# Tuning an antibody Fv against a DUF4296 domain-containing protein

A tyrosine on a helix, with a lysine one turn away and a serine-rich loop just beyond, marks this site on a DUF4296 domain-containing protein from Bacteroidota. Every structure and every effect on binding described here comes from computation, not from experiment.

Target sequence: MVRICFLCLFLLSIYSCKQKTQIPSNLLDEDKMVEIITQLEITQAYFKIKSVSPDSISSTNHYQKQQFDSIFKQHNISYEAFNNSLMYYASEPNKIMEIYSQVVVSLSEQQASFH

Starting Fv: VH: EVKLEESGGGLVQPGGSMKLSCAASGFTVGNSVTDWVRQSPEKGLEWVAEIAFKVIVNAIHYAESVKGRFTVSRDDSKSSVYLQMNSLRAEDTGIYYCSGVFFRYWGQGTLVTVSA VL: QVVLTQSPGIMSASPGEKVTITCSASSSLRYVYWFQQKPGTSPKLWIYSTYPLDSGVPARFRGSGSGTSYSLTISRMEAEDAATYYCQQRNVGSMTFGGGTKLEIK

Modelled complex:
Amino acid sequence: MVRICFLCLFLLSIYSCKQKTQIPSNLLDEDKMVEIITQLEITQAYFKIKSVSPDSISSTNHYQKQQFDSIFKQHNISYEAFNNSLMYYASEPNKIMEIYSQVVVSLSEQQASFH
Amino acid sequence: EVKLEESGGGLVQPGGSMKLSCAASGFTVGNSVTDWVRQSPEKGLEWVAEIAFKVIVNAIHYAESVKGRFTVSRDDSKSSVYLQMNSLRAEDTGIYYCSGVFFRYWGQGTLVTVSA
Amino acid sequence: QVVLTQSPGIMSASPGEKVTITCSASSSLRYVYWFQQKPGTSPKLWIYSTYPLDSGVPARFRGSGSGTSYSLTISRMEAEDAATYYCQQRNVGSMTFGGGTKLEIK
Repeated sequence: MVRICFLCLFLLSIYSCKQKTQIPSNLLDEDKMVEIITQLEITQAYFKIKSVSPDSISSTNHYQKQQFDSIFKQHNISYEAFNNSLMYYASEPNKIMEIYSQVVVSLSEQQASFH
Repeated sequence: EVKLEESGGGLVQPGGSMKLSCAASGFTVGNSVTDWVRQSPEKGLEWVAEIAFKVIVNAIHYAESVKGRFTVSRDDSKSSVYLQMNSLRAEDTGIYYCSGVFFRYWGQGTLVTVSA
Repeated sequence: QVVLTQSPGIMSASPGEKVTITCSASSSLRYVYWFQQKPGTSPKLWIYSTYPLDSGVPARFRGSGSGTSYSLTISRMEAEDAATYYCQQRNVGSMTFGGGTKLEIK
């Protein structure tokens, strides 16, 4: 009784872990991820500082989404390809940390004020 | 050290043209926001034009008072931003500043006088 | 276009006095920005996004407000605070400044 319960729980754990580490067929490489994330962060900071109209805080979110879609179009990728790649790299702690450290370097090199 | 320096101001007749330059160092003008702001005793500080990050769609904006007459541009190879001013009017008279990185850095200004 | 009305236009304060400068907007704003300008110099960013002080700004300065009413406060006036102060709003394509408040030391 107890042995069967522990074995079932253990196998379920292994199966769940394997499903989270699958490599997407449309994986973007790390350099591409750094470039895209940097552009998304710059866009977010621009609209953090600006308003779209006097009464349109929700309209700021709409314009921000339009810019994000344009960035994906410029790179000839879909949101799904980007999101799948981000989820894969996030499951790889060393890779995601390296990507974000390069993003921070890229942002500071542009000397953009995000206030 | 970020530095901005305006040049190209002077005396011009109404209806005339003038091009202002803003030489920048210490940052990449295409990866930042640059604004032109003018100041006069009558109107105080008045925003004129903005050229924002290259990645931003529709990155160039003008105040209504100058739209169609003024053109802002950027040359990354010269680290410079320009303001081409056409069909100048007396009310365009003032000190013209270039301001970078969301108004954090300012040049010393260049005087533009539009007078008959 | 959002009109920013500053009050007062000119004021004097003695060292150590509390100073309040107001900025009223013709419609609701997300943020207000403040600039300090001394004679013969360019404006300097002083307070951004309504509340935070820019780098190097003395802690005696405070930004406050929301909606259509905003203020810059100096808790204890010092001689170096004598300047003209401008508020600003940053709607995309439609940025405007207030008319300025000239603050003099008594």

Numbering is sequential along each chain. Binder residues carry VH or VL, and all others belong to the target. At the start, VH Glu50 hydrogen-bonds to Tyr46 and forms a salt bridge with Lys50, while VH Phe102 rests against both. Each mutant is compared with the template, meaning the best design so far.

## VH F102K + VH R104Y + VL Y48N + VL N91Q

The predicted effect of these replacements is strongly negative. In the template, VH Phe102 covers Tyr46, Ile49 and Lys50, VH Arg104 hydrogen-bonds to Ser113, VL Tyr48 does so to His115, and VL Asn91 touches Ser53. The mutant cannot be placed reliably. A lysine beside Lys50 may be repelled, but no single change can be blamed.

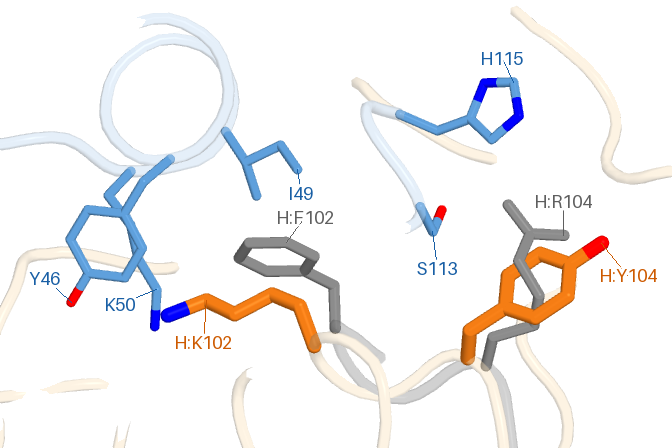
VH F102K + VH R104Y overlaid on the template pose near Tyr46, Lys50 and Ser113, with old side chains gray, new ones orange and target residues blue. Only one of the repeated predictions is pictured each time, with dashes for its possible hydrogen bonds; a bond that most other predictions lack is treated as absent in the text.

## VH V57I

This CDR-H2 replacement leaves the modelled interaction about the same. Isoleucine keeps valine's backbone hydrogen bond and packing with Gln67, and also reaches Ser70. Hydrogen bonds to Ser113 and His115 disappear elsewhere, perhaps offsetting that gain. The template stays.

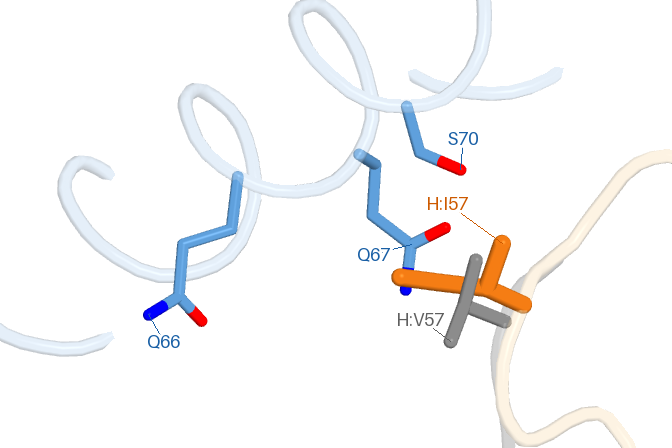
VH V57I beside Gln66, Gln67 and Ser70.

## VH G26S

With serine here, the Fv is far less likely to bind, by the model. VH Gly26 in CDR-H1 hydrogen-bonds through its backbone to Gln111, whereas the mutant has no dependable position on the target. Glycine may permit a loop shape that a side chain disfavors.

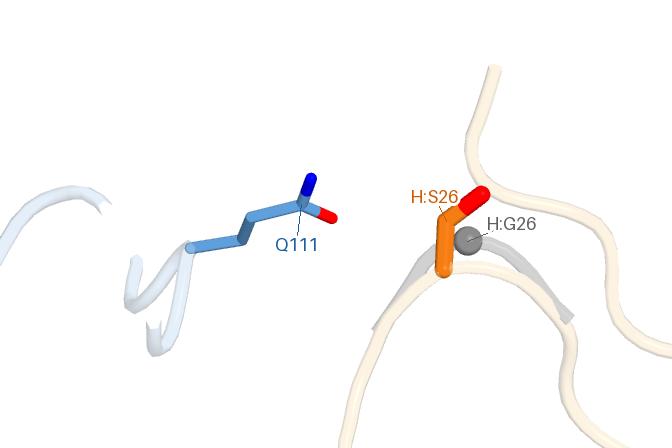
VH G26S overlaid on the template pose near Gln111.

## VH N31G + VL S27F + VL Y48W + VL N91D

The modelled interaction gets much weaker, and no trustworthy complex emerges. In the template, VH Asn31 meets Gln110, VL Tyr48 meets His115 and VL Asn91 meets Ser53, while VL Ser27 has no consistent partner. Tryptophan lacks tyrosine's hydroxyl and might forfeit the His115 hydrogen bond, though its effect cannot be separated from the rest.

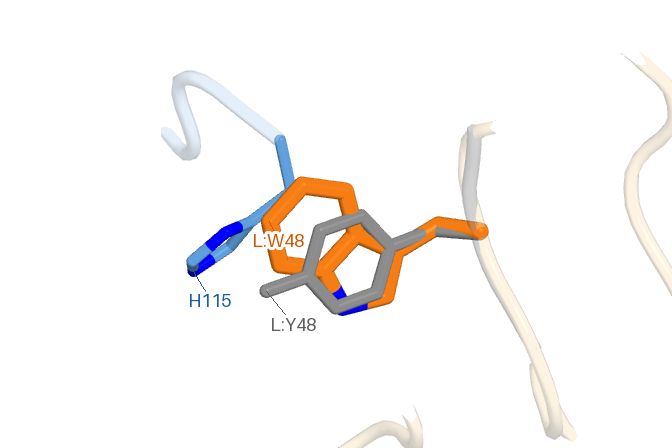
VL Y48W overlaid on the template pose near His115.

## VH G26D + VH F27W

This CDR-H1 pair has a large negative predicted effect. Both original residues contact Gln111, and the mutant's placement is too uncertain to assign new contacts. The result echoes VH G26S and fits a need for glycine, although the bulkier tryptophan may contribute.

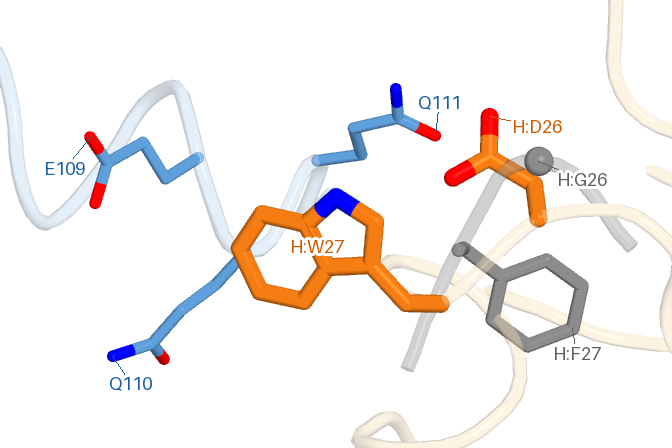
VH G26D + VH F27W overlaid on the template pose near Glu109, Gln110 and Gln111.

## VH I56L

Leucine at this CDR-H2 position makes the modelled interaction stronger. It retains isoleucine's contacts with Thr43 and Tyr46 and adds Gln67, which VH Val57 stops packing against. Moving the branch point outward apparently helps the side chain span the two helical segments. This mutant becomes the template.

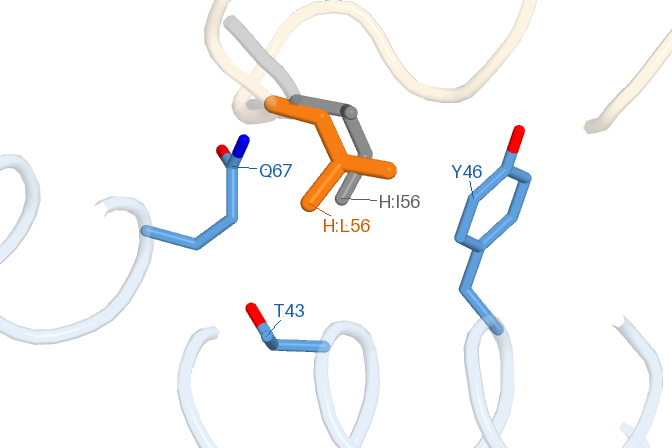
VH I56L among Thr43, Tyr46 and Gln67.

## VH V57I + VH V101D

Together, these replacements make the Fv more likely to bind, by the model. In CDR-H3, VH Val101 only grazes Gln111, whereas aspartate lies against Ser113 and hydrogen-bonds to it. VH Ile57 keeps the Gln67 and Ser70 contacts, adding Gln66 and a backbone hydrogen bond to Tyr63. VH Asn58 and VH His61 also engage Tyr63.

Since VH V57I alone is neutral in the starting Fv, aspartate is a plausible contributor, but the template has changed and the credit remains shared. Both are carried forward.

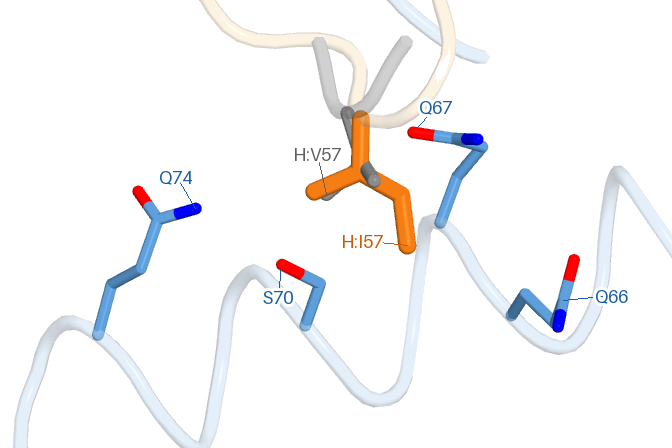
VH V57I with Gln66, Gln67, Ser70 and Gln74.

## VL R90M

The modelled interaction weakens with methionine at this CDR-L3 position. VL Arg90 lies along Ile49 and Lys50 and makes backbone hydrogen bonds with Ser51, while methionine merely brushes Ile49, Lys50 and Val52. The VH contacts with Tyr63 also vanish. New packing elsewhere, including VH Val55 against Ile71, seems insufficient to compensate.

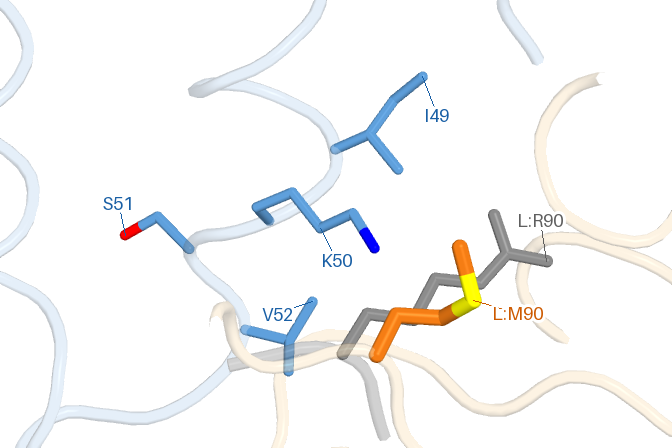
VL R90M beside Ile49, Lys50, Ser51 and Val52.

## VL N91S

Here the predicted effect is sharply negative. In the current template, VL Asn91 of CDR-L3 touches Val52 and hydrogen-bonds to the backbone of Val52 and Ser53, as well as to the Ser53 and Ser56 side chains. The mutant yields no reliable arrangement. Serine probably lacks the reach and bonding capacity of the amide.

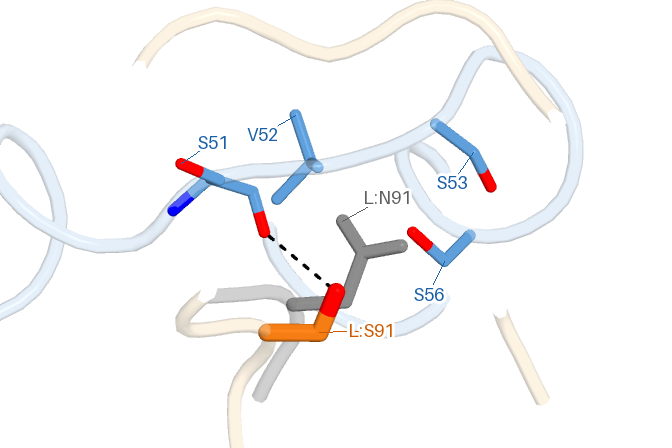
VL N91S with Ser51, Val52, Ser53 and Ser56.

## VH L56I

Restoring isoleucine makes the Fv much less likely to bind, by the model. It still touches Thr43 and Tyr46 but loses Gln67, and VH Ile57, VH Asn58 and VH His61 all let go of Tyr63. The reversal supports the inference that shape matters here, since the two isomers are similarly hydrophobic.

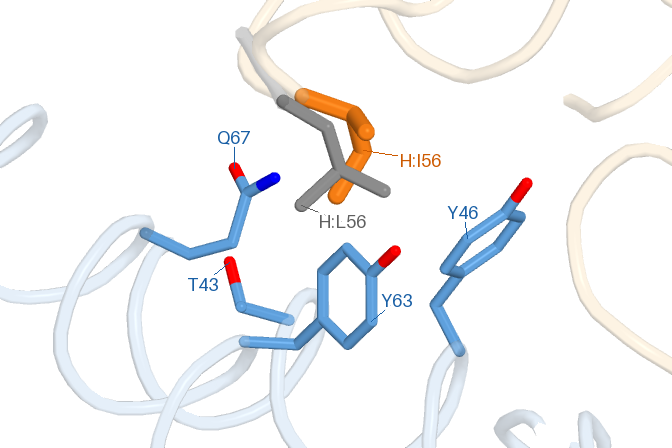
VH L56I among Thr43, Tyr46, Tyr63 and Gln67.

## VH I57K

Lysine leaves the modelled interaction far weaker. The backbone hydrogen bonds to Tyr63 and Gln67 survive, and the side chain keeps Ser70 while trading Gln66 for Gln74. Elsewhere, VL Tyr33 and VL Arg90 lose their packing against Ile49. These modest shifts do not readily explain so large a drop, though partly burying a charge could be costly.

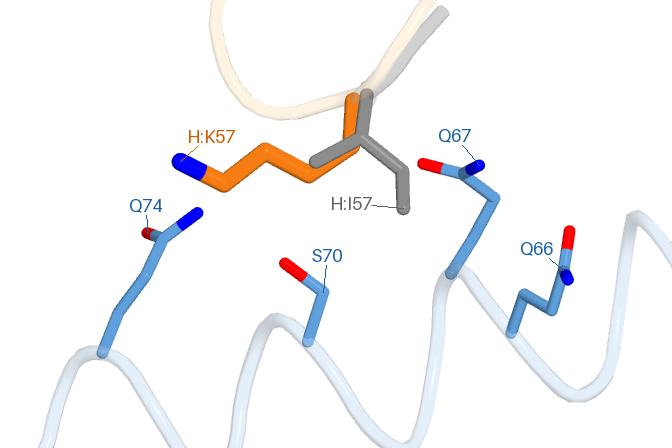
VH I57K near Gln66, Gln67, Ser70 and Gln74.

## VH N31H + VL R90M

The predicted effect of this pair is negative. Histidine in CDR-H1 touches Gln110 just as asparagine does, and VL Met90 again gives up the Ser51 hydrogen bonds. Some Tyr63 contacts go, as does the bond from VH Arg104 to His115. The resemblance to VL R90M alone suggests that histidine offers little compensation.

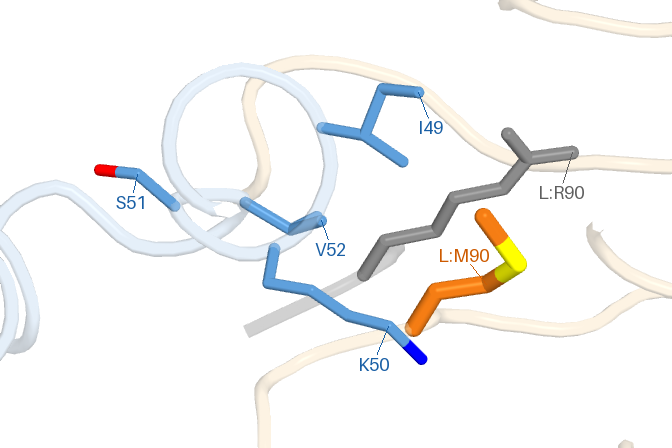
VL R90M with Ile49, Lys50, Ser51 and Val52.

## VL L29F + VL S49T

By the model, this mutant is less likely to bind. Phenylalanine in CDR-L1 adds Ser51 to leucine's Ser53 contact, and threonine in CDR-L2 skims His115, where serine has no steady partner. However, VL Arg30 loses its hydrogen bond to the Phe47 backbone, and VL packing against Ile49 recedes. The added bulk may displace neighboring residues.

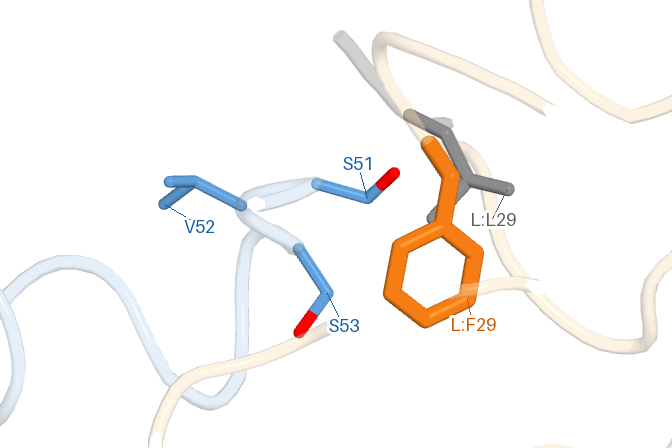
VL L29F beside Ser51, Val52 and Ser53.

## VH V55A + VH R104A

Trimming both side chains greatly weakens the modelled interaction. VH Val55 in CDR-H2 rests against Gln39, which alanine hardly reaches. In CDR-H3, alanine still touches His115 but loses arginine's hydrogen bonds to Ser113 and His115. Either loss could matter, and the template is unchanged.

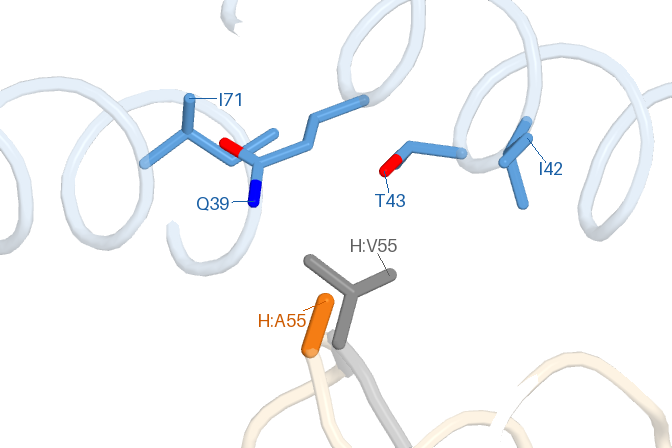
VH V55A near Gln39, Ile42, Thr43 and Ile71.

## VH F53Q + VL R30Y + VL Y31T + VL R90M

The predicted effect of this combination is positive, and it becomes the template. In CDR-L1, VL Arg30's hydrogen bonds to the Phe47 and Lys50 backbone give way to a tyrosine that lies against Val52 and Pro54 and pairs backbone to backbone with Val52. VL Thr31 also touches Val52, replacing a backbone bond to Ser51. VH Gln53 keeps phenylalanine's Ile42 contact but not Tyr46. Elsewhere, VH Leu56 gains Phe47, and Tyr63 hydrogen-bonds to VH His61 instead of the CDR-H2 backbone.

VL Met90 still makes only glancing contact. A better fit of CDR-L1 to the nonpolar valine and proline may outweigh its earlier cost, but the individual contributions are unresolved.

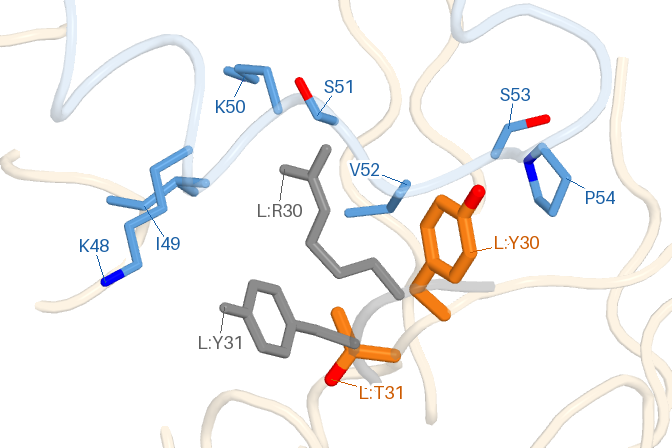
VL R30Y + VL Y31T along the target stretch from Lys48 to Pro54.

## VH G26H + VH N31T + VH I57N + VL M90D

The modelled interaction becomes much weaker. VL Asp90 gains a salt bridge with Lys50, and VH Thr31 adds a hydrogen bond to the Gln110 backbone. Against that, VH Asn57 loses isoleucine's Gln67 bond and its packing with Ser70 and Gln74, and VH Val33 leaves Tyr46. VH His26, like the glycine it replaces, scarcely meets the target. Losing that glycine or the nonpolar isoleucine would each fit earlier results. None of these replacements is kept.

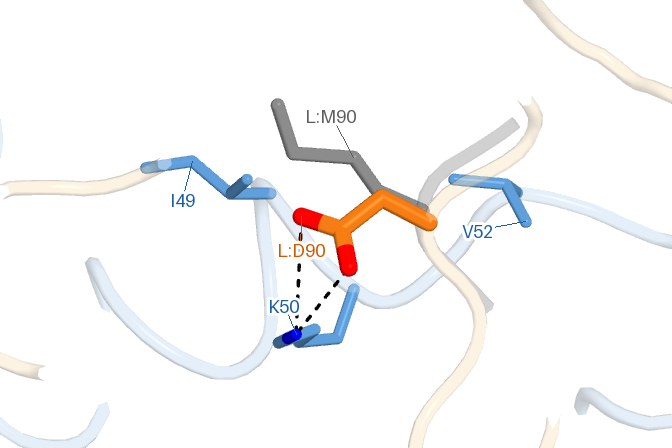
VL M90D beside Ile49, Lys50 and Val52.

## The resulting Fv

The best design carries VH F53Q + VH I56L + VH V57I + VH V101D + VL R30Y + VL Y31T + VL R90M. By the model, it is far more likely to bind than the starting Fv, and its interface is predicted with confidence.

Final Fv: VH: EVKLEESGGGLVQPGGSMKLSCAASGFTVGNSVTDWVRQSPEKGLEWVAEIAQKVLINAIHYAESVKGRFTVSRDDSKSSVYLQMNSLRAEDTGIYYCSGDFFRYWGQGTLVTVSA VL: QVVLTQSPGIMSASPGEKVTITCSASSSLYTVYWFQQKPGTSPKLWIYSTYPLDSGVPARFRGSGSGTSYSLTISRMEAEDAATYYCQQMNVGSMTFGGGTKLEIK

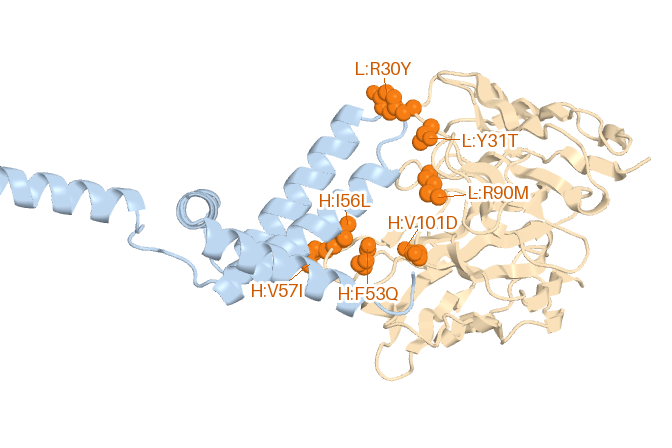
The whole final complex, with the target pale blue, the binder pale orange and side chains that differ from the start as orange spheres.

## What this target wants from a binder

The predictions favor a nonpolar surround for Tyr46, supplied by VH Val33, VH Ala52, VH Leu56, VH Phe102 and VL Val92, with VH Glu50 bonding to both Tyr46 and Lys50. In CDR-H2, they clearly prefer leucine to isoleucine at VH 56, where it reaches Gln67. VH 57 suits a branched nonpolar residue near Ser70.

Along the loop from Val52 to Ser56, the model favors the amide of VL Asn91. VL Tyr30 and VL Thr31 cover Val52 and, like VH Asp101, are supported only as parts of combinations.

The predictions argue against replacing VH Gly26, putting lysine at VH 57, shortening VL Asn91 to serine, or introducing VL Met90 on its own. They also disfavor cutting VH Val55 and VH Arg104 to alanine together. A new salt bridge or hydrogen bond does not guarantee a stronger modelled interaction, so each gain has to be weighed against the contacts lost around it.